The target is a DUF177 domain-containing protein from Arcobacter sp. FWKO B.

Target sequence: MQIEFKKVPFNKKNFQIDYNLVKFEGTFCKMSQELAKIEATISGKLNIICSRCGKNIDLDINESIELLVSDGVYTPDNESDIDVIEVYGGSIDFEEILNSELESIQSDYHICDECVNDNQVLEKEF

Starting binder sequence: QKQQLRYLFYLYKKKIMKELRPIRKKLRRKFLRYKWIAKNGDKEEVEQAYKDYIKVLEKYQKKKKRKFEKMYKKIKKLKKKLQ

The predicted pose of the binder on its target:
Amino acid sequence: MQIEFKKVPFNKKNFQIDYNLVKFEGTFCKMSQELAKIEATISGKLNIICSRCGKNIDLDINESIELLVSDGVYTPDNESDIDVIEVYGGSIDFEEILNSELESIQSDYHICDECVNDNQVLEKEF
Amino acid sequence: QKQQLRYLFYLYKKKIMKELRPIRKKLRRKFLRYKWIAKNGDKEEVEQAYKDYIKVLEKYQKKKKRKFEKMYKKIKKLKKKLQ
């Protein structure tokens, strides 16, 4: 799902994207001519690779996100805690945003049950 | 007791990496901005985007180091108590 930044409404609009076993749903709206806001949840199942051994594991996710989308470079943000995505093609790509969020979740530390129970593996990290 | 330590180490590391997620996201966004500006910007814009990226990278590295050092100290204390 893509929407041209100029066509984003000022009133909140609902969206829902199903991608594999993950649902990305919430609202979006324009805050100014150059700025939009997404408030959403990401829920479902994500197949990932164990950080230690590379075996597949299934991760249950349920994440709330709030982010701003800037049409181009966002200059006011130096010390803000707000998550800002800059888009350079004049469009908001919701699947691209979802993939970026999933990549961030996958970059957390996740290991399979086999590695959790392996005393030698955990002791080496210690 | 050793099962408890093993699981506690996993939980601490998992917690720390999750706590670092916001700054990892910021780091990735600064990198993507730098890449785009490197293709499309002038010399001054490229230099500034690189500096912005490096600033966040150093902040991330320092924060990560501090969090893991605190975790290792806690676990080392617990190991000694079990001996």

All structures and binding effects described here are computed, and none is measured.

## Variant 1: position 10

In this binder, Y to H at position 10 boosts predicted binding. Y10, on the binder's first helix, rests against the target's Y109, I111 and V116. Histidine still touches I111 and V116 and forms a hydrogen bond with Y109. The smaller polar ring seems to suit this partly hydrophobic patch, even though the binder's K13 loses its salt bridge to target E125. This variant becomes the working design.

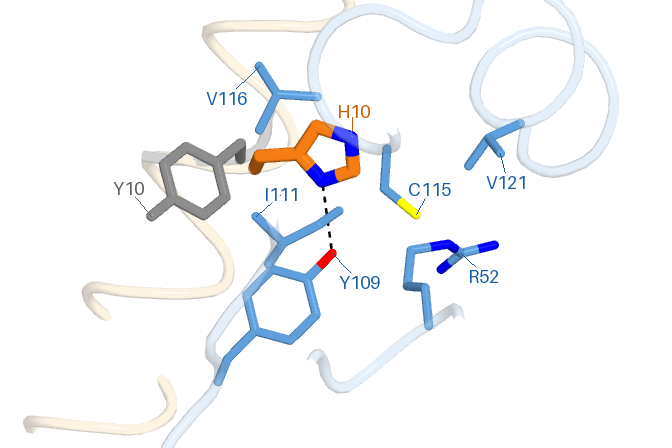
Y to H at position 10, with the old side chain in gray, the new one in orange and target residues, including Y109, I111 and V116, in blue. The close-ups each come from a single predicted structure, whose polar contacts are dashed; the description keeps to bonds found in a majority of the models.

## Variant 2: position 30

With K to R at position 30, the modelled bond with the target is stronger than in the working design. K30, further along the first helix, has no stable partner, whereas arginine forms a salt bridge with D77 in a target loop. Its longer reach and broader charged group may help it meet the carboxylate. The substitution is carried forward.

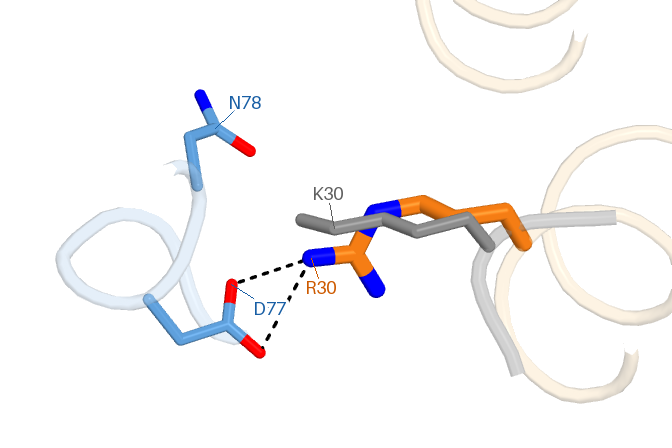
K to R at position 30, near target D77 and N78.

## Variant 3: position 29

The complex with the binder bearing Q in place of R at position 29 is likely much looser than with the working design. R29 pairs with the target's D83 and E101, hydrogen-bonds to the V84 backbone and lies against I85. The variant cannot be placed reliably on the target. Glutamine is shorter and neutral, so losing a positive charge between the acidic residues is a plausible cause. R29 stays.

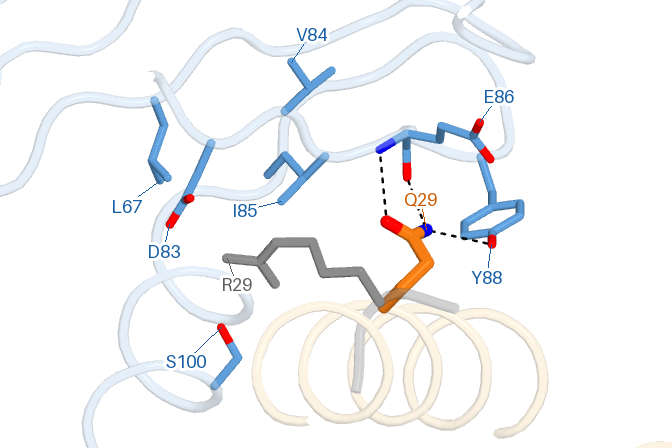
R to Q at position 29, beside target D83, V84 and I85.

## Variant 4: positions 26, 29 and 30

Together, K to R at position 26, R to E at position 29 and R to H at position 30 are predicted to be strongly affinity-reducing. The original residues engage the target's N78 backbone, D83 and E101, and D77, respectively, and the variant has no dependable binding mode. Glutamate at 29 would face like charges, making it the natural suspect, but the effects cannot be separated. All three are dropped.

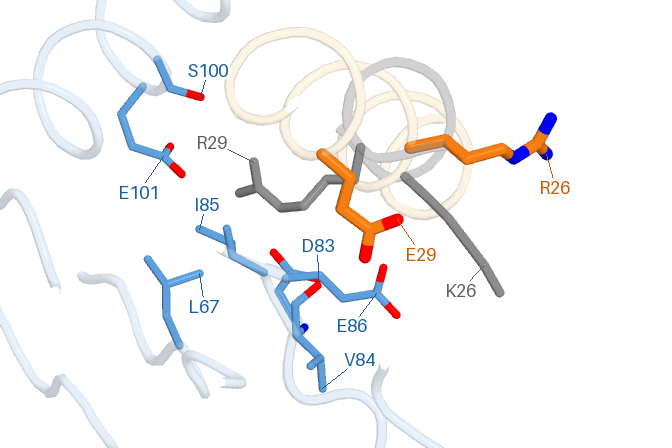
R to E at position 29 and K to R at position 26, with target D83, I85 and E101 among the residues drawn.

## Variant 5: position 6

R to N at position 6 improves the binder's computed binding. R6, near the start of the first helix, hydrogen-bonds to the target's N119 and V116 backbone and touches N117 and L122. Asparagine keeps the L122 contact and bonds to the backbones of both V116 and D118. A short amide appears well matched to these main-chain groups. The binder's F9, H10 and Y72 also gain contacts with target V121, Y109 and F126, respectively. N6 joins the working design.

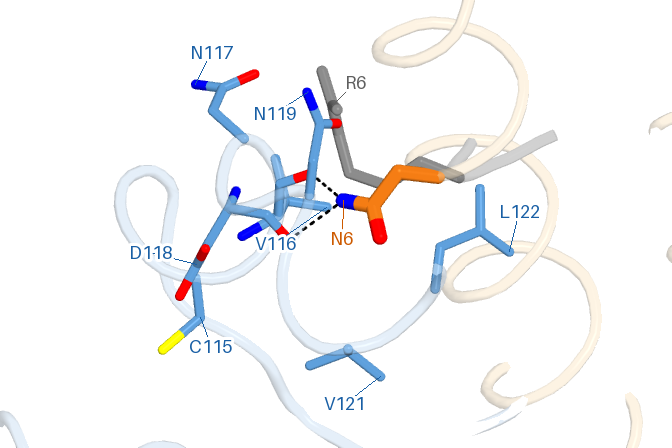
R to N at position 6, near target V116, D118, N119 and L122.

## Variant 6: position 33

In the variant with R to L at position 33, the hold on the target is expected to be far weaker than in the working design. R33 leans on the target's V73, hydrogen-bonds to the Y74 backbone and makes a salt bridge with E86. Leucine could supply hydrophobic contact but neither polar interaction, which may be why no trustworthy complex emerges. Arginine is retained.

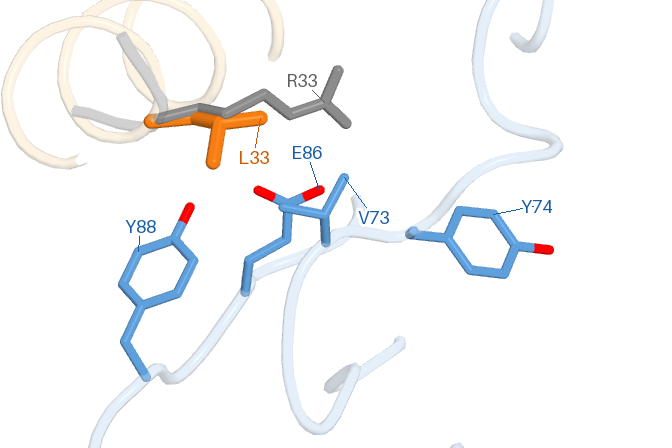
R to L at position 33, laid onto the earlier design's pose, with target V73, Y74, E86 and Y88.

## Variant 7: position 17

Changing M to N at position 17 likely gives a looser complex than the working design forms. M17 lies against the target's D108 and Y109. Asparagine keeps both contacts and adds a hydrogen bond to the Y109 backbone, but the binder shifts. Its F9 moves from target V121 toward Y109, I111 and V116, and its N6 loses the backbone bonds to V116 and D118. The new bond apparently does not repay that rearrangement, so M17 stays.

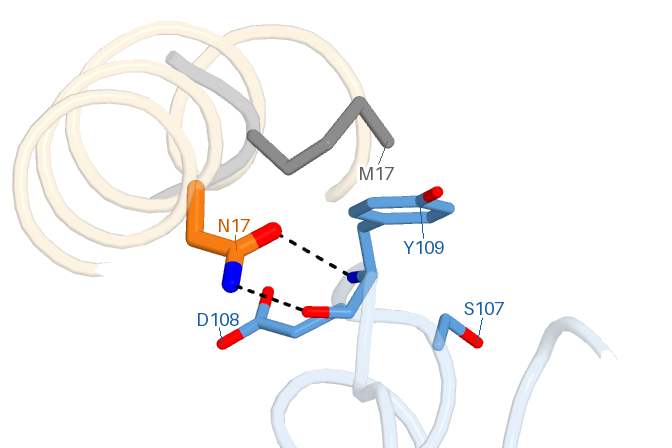
M to N at position 17, beside target S107, D108 and Y109.

## Variant 8: position 14

The prediction for K to A at position 14 is affinity-neutral. K14 only grazes the target's Y109, while alanine's methyl group settles against it. The long charged side chain seems dispensable here, yet the new contact brings no clear gain. The working design is unchanged.

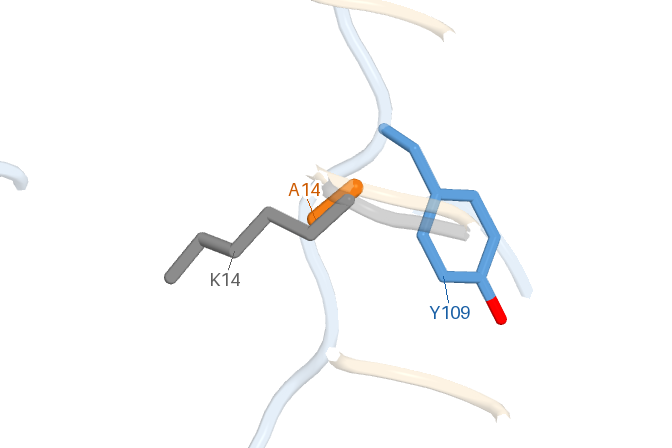
K to A at position 14, next to target Y109.

## Variant 9: positions 21, 25 and 26

Combining R to K at position 21, K to I at position 25 and K to R at position 26 sharply reduces predicted binding. R21 forms salt bridges with the target's E63 and D108, K25 does so with D83 and E101, and K26 now just brushes the loop around E79. The variant's placement is too uncertain to assign contacts. Isoleucine removes a charge and lysine shortens the reach at 21, so either could contribute. None is kept.

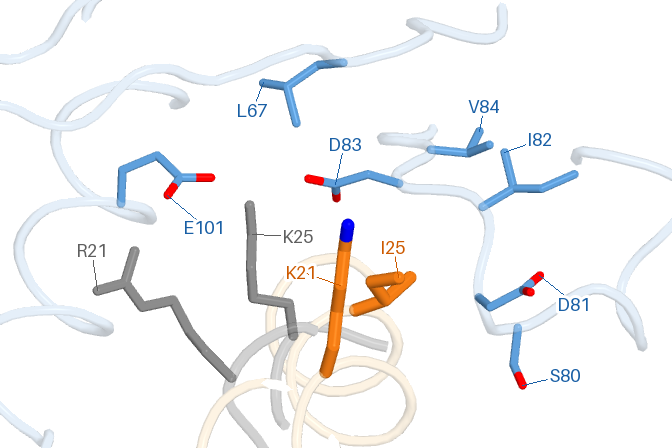
K to I at position 25 and R to K at position 21, with target D83, V84 and E101 among the residues drawn.

## Variant 10: position 36

With W to V at position 36, the computed bond is about as strong as in the working design. Both side chains touch the target's Y88 at one end of the interface, which suggests that a large ring is unnecessary there. A new salt bridge between binder K2 and target E123 brings no evident net benefit. W36 remains.

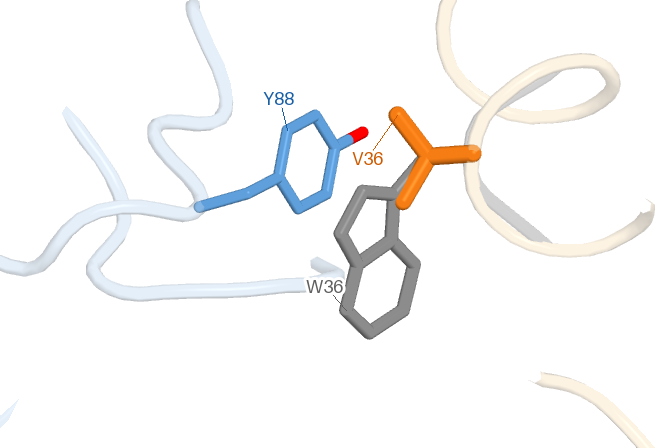
W to V at position 36, against target Y88.

## Variant 11: position 30

The complex is likely looser than with the working design when the binder carries R to Q at position 30. The contacts explain this poorly: R30's bridge to target D77 is no longer steady in the working design, and glutamine has no stable partner either. Weaker general attraction to the acidic loop is one possibility. Binder R21, R33 and K79 also each lose a contact. R30 is kept.

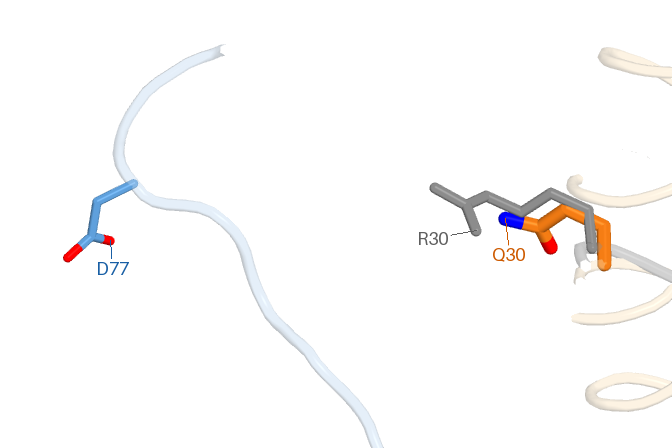
R to Q at position 30, near target D77.

## Variant 12: positions 6, 14 and 33

The set of N to A at position 6, K to Y at position 14 and R to P at position 33 is modelled as strongly affinity-reducing, with no reliable binding mode. Alanine lacks the amide that bonds to the target's V116 and D118, and tyrosine adds bulk beside target Y109. Proline cannot pair with target E86 and tends to disrupt helices. Replacing R33 alone was already costly, but the blame here cannot be apportioned. The set is discarded.

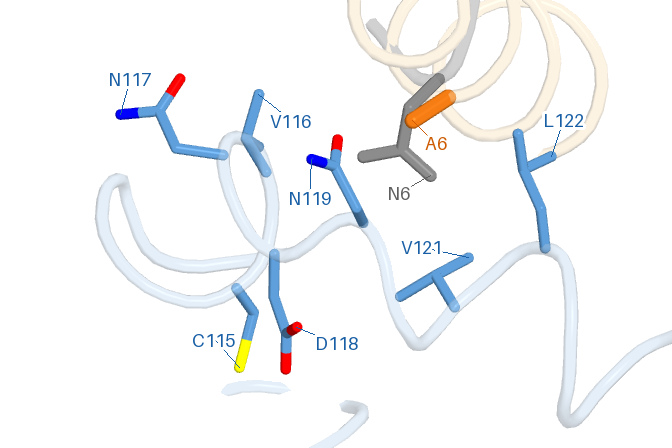
N to A at position 6, near target V116, D118 and L122.

## Variant 13: positions 9, 14 and 31

In this binder, F to Y at position 9, K to A at position 14 and F to E at position 31 together boost predicted binding. Tyrosine preserves F9's contacts with the target's V121 and F126, adds L122 and hydrogen-bonds to E125. A14 again rests against target Y109, and neither residue at 31 has a steady partner. Binder R28 loses its salt bridge to target E103.

Since A14 was neutral alone, the tyrosine hydroxyl is an appealing explanation, but neither Y9 nor E31 is tested separately. All three enter the working design.

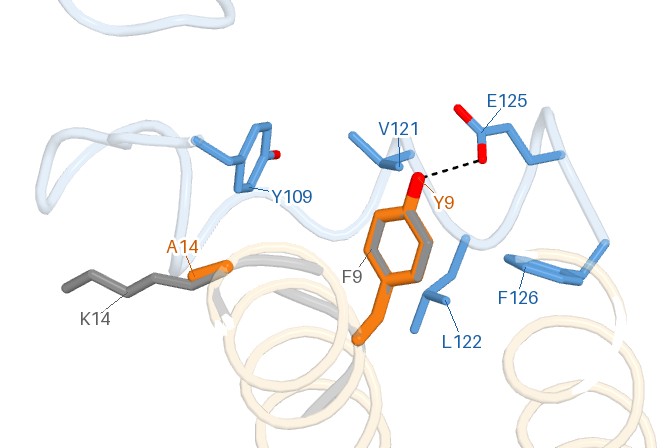
F to Y at position 9 and K to A at position 14, with target Y109, V121, L122, E125 and F126.

## Variant 14: position 36

In the variant with W to Y at position 36, predicted binding is about as strong as in the working design. Tyrosine meets the target's Y88 as tryptophan does, and binder K55 gains a salt bridge to target E79. Taken with the valine result, this suggests a site tolerant of different sizes. The substitution is not adopted.

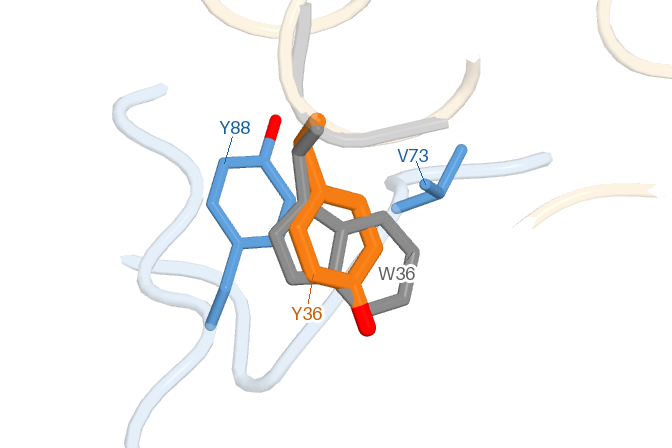
W to Y at position 36, near target V73 and Y88.

## Variant 15: position 21

The binder bearing R to M at position 21 likely forms a looser complex than the working design. R21 bridges the target's E63 and D108 while its stem lies along S104 and I105. Methionine still touches S104 and D108 but makes no salt bridges, and the binder's R24 trades its bond to the target S104 backbone for one to S107. A long side chain without the charge seems insufficient, so R21 stays.

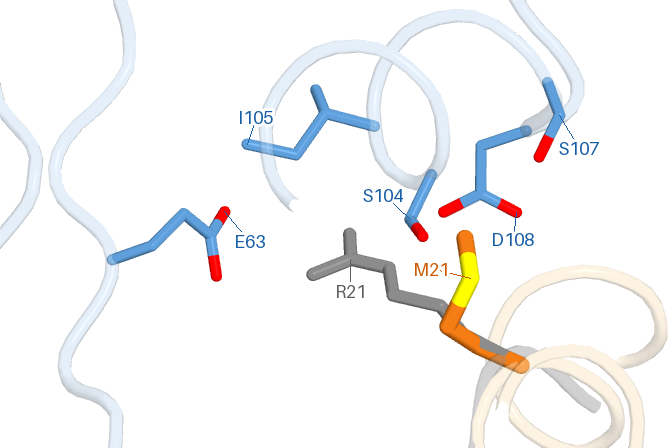
R to M at position 21, among target E63, S104, I105 and D108.

## Variant 16: position 75

I to L at position 75 is computed to be affinity-neutral. This residue sits on the binder's second helix, and both isomers rest against the target's terminal F126. The contact apparently accepts either branching pattern. The working design keeps I75.

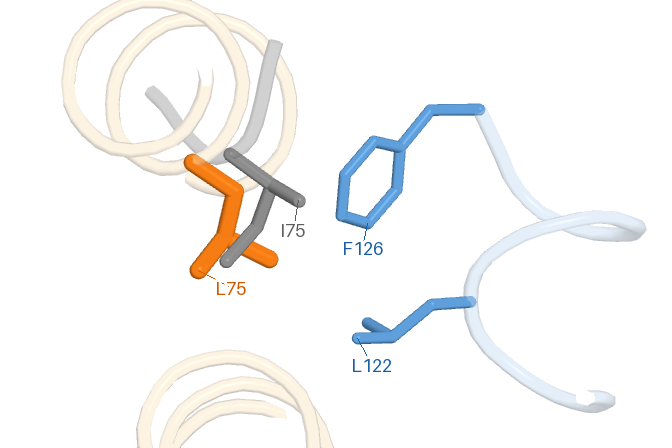
I to L at position 75, near target L122 and F126.

## Variant 17: positions 2, 10 and 29

Making K to R at position 2, H to S at position 10 and R to K at position 29 greatly reduces expected binding. Position 2 goes from marginal contact to nothing steady. Serine keeps the hydrogen bond to target Y109 but loses I111 and V116. Lysine at 29 still pairs with target D83 but loses E101 and touches V84 instead of I85. The binder shifts, and its N6 loses its backbone bonds.

Preserving a charge or hydrogen bond may not suffice when shape changes, though no single substitution is isolated. None is carried forward.

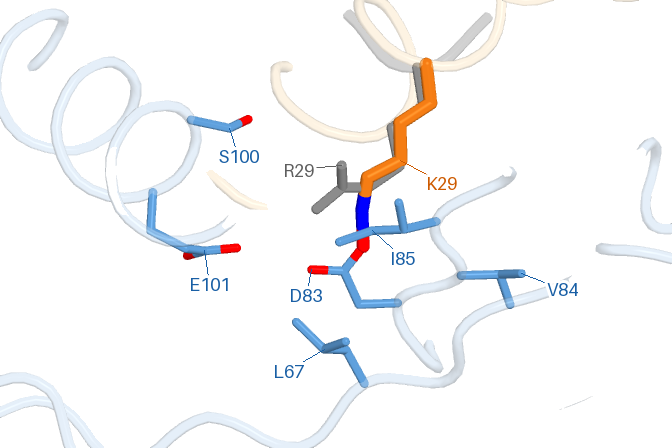
R to K at position 29, near target D83, V84, I85 and E101.

## Variant 18: positions 21, 29 and 33

With R to A at position 21, R to Q at position 29 and R to M at position 33, the modelled bond is far weaker than in the working design. These arginines pair with the target's E63 and D108, D83 and E101, and E86, respectively. All three replacements are uncharged, and no convincing complex is found. This agrees with the single substitutions at these positions, and the arginines stay.

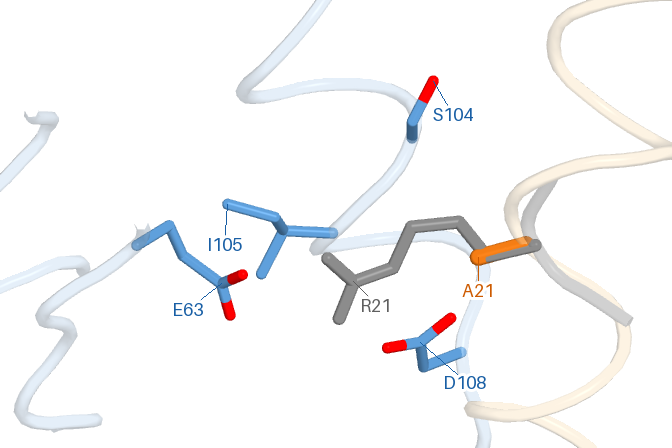
R to A at position 21, laid onto the earlier design's pose, with target E63, S104, I105 and D108.

## What this target wants from a binder

The best design overall is variant 13, which is predicted to bind far better than the starting binder and has a confidently modelled interface. It carries N6, Y9, H10, A14, R30 and E31.

Final binder sequence: QKQQLNYLYHLYKAKIMKELRPIRKKLRRRELRYKWIAKNGDKEEVEQAYKDYIKVLEKYQKKKKRKFEKMYKKIKKLKKKLQ

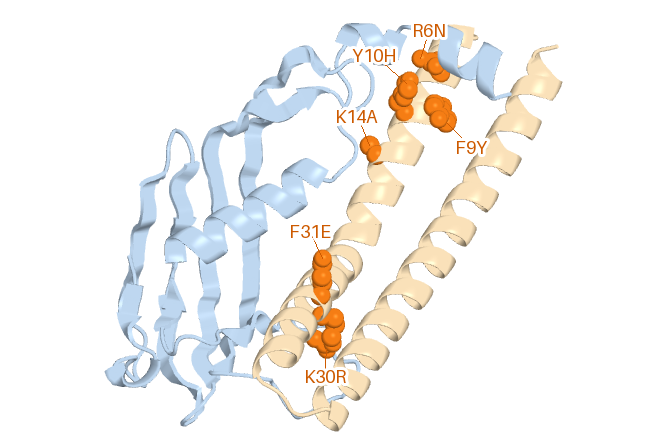
The final complex, with the target in pale blue, the binder in pale orange and side chains that differ from the start as orange spheres.

The predictions favor a long first helix presenting positive charge to the target's acidic surface. The clearest cases are binder R29 facing D83 and E101, R33 facing E86, and R21 facing E63 and D108. Binder R24 and K25 add salt bridges, though neither is tested alone. Arginine is also preferred at 30, despite its unsteady contact.

Toward the target's C-terminal end, the predictions favor compact polar side chains: N6 for the V116 and D118 backbones, and H10 for the Y109, I111 and V116 patch. Binder M17 is preferred over asparagine beside target Y109. Y9 fits near target E125 and F126, although its benefit is seen only in combination. Positions 14, 36 and 75 tolerate the single substitutions tried.

The changes to avoid, by these predictions, are removing the charge at 21, 29 or 33, and gaining a local hydrogen bond at the cost of shifting the whole helix.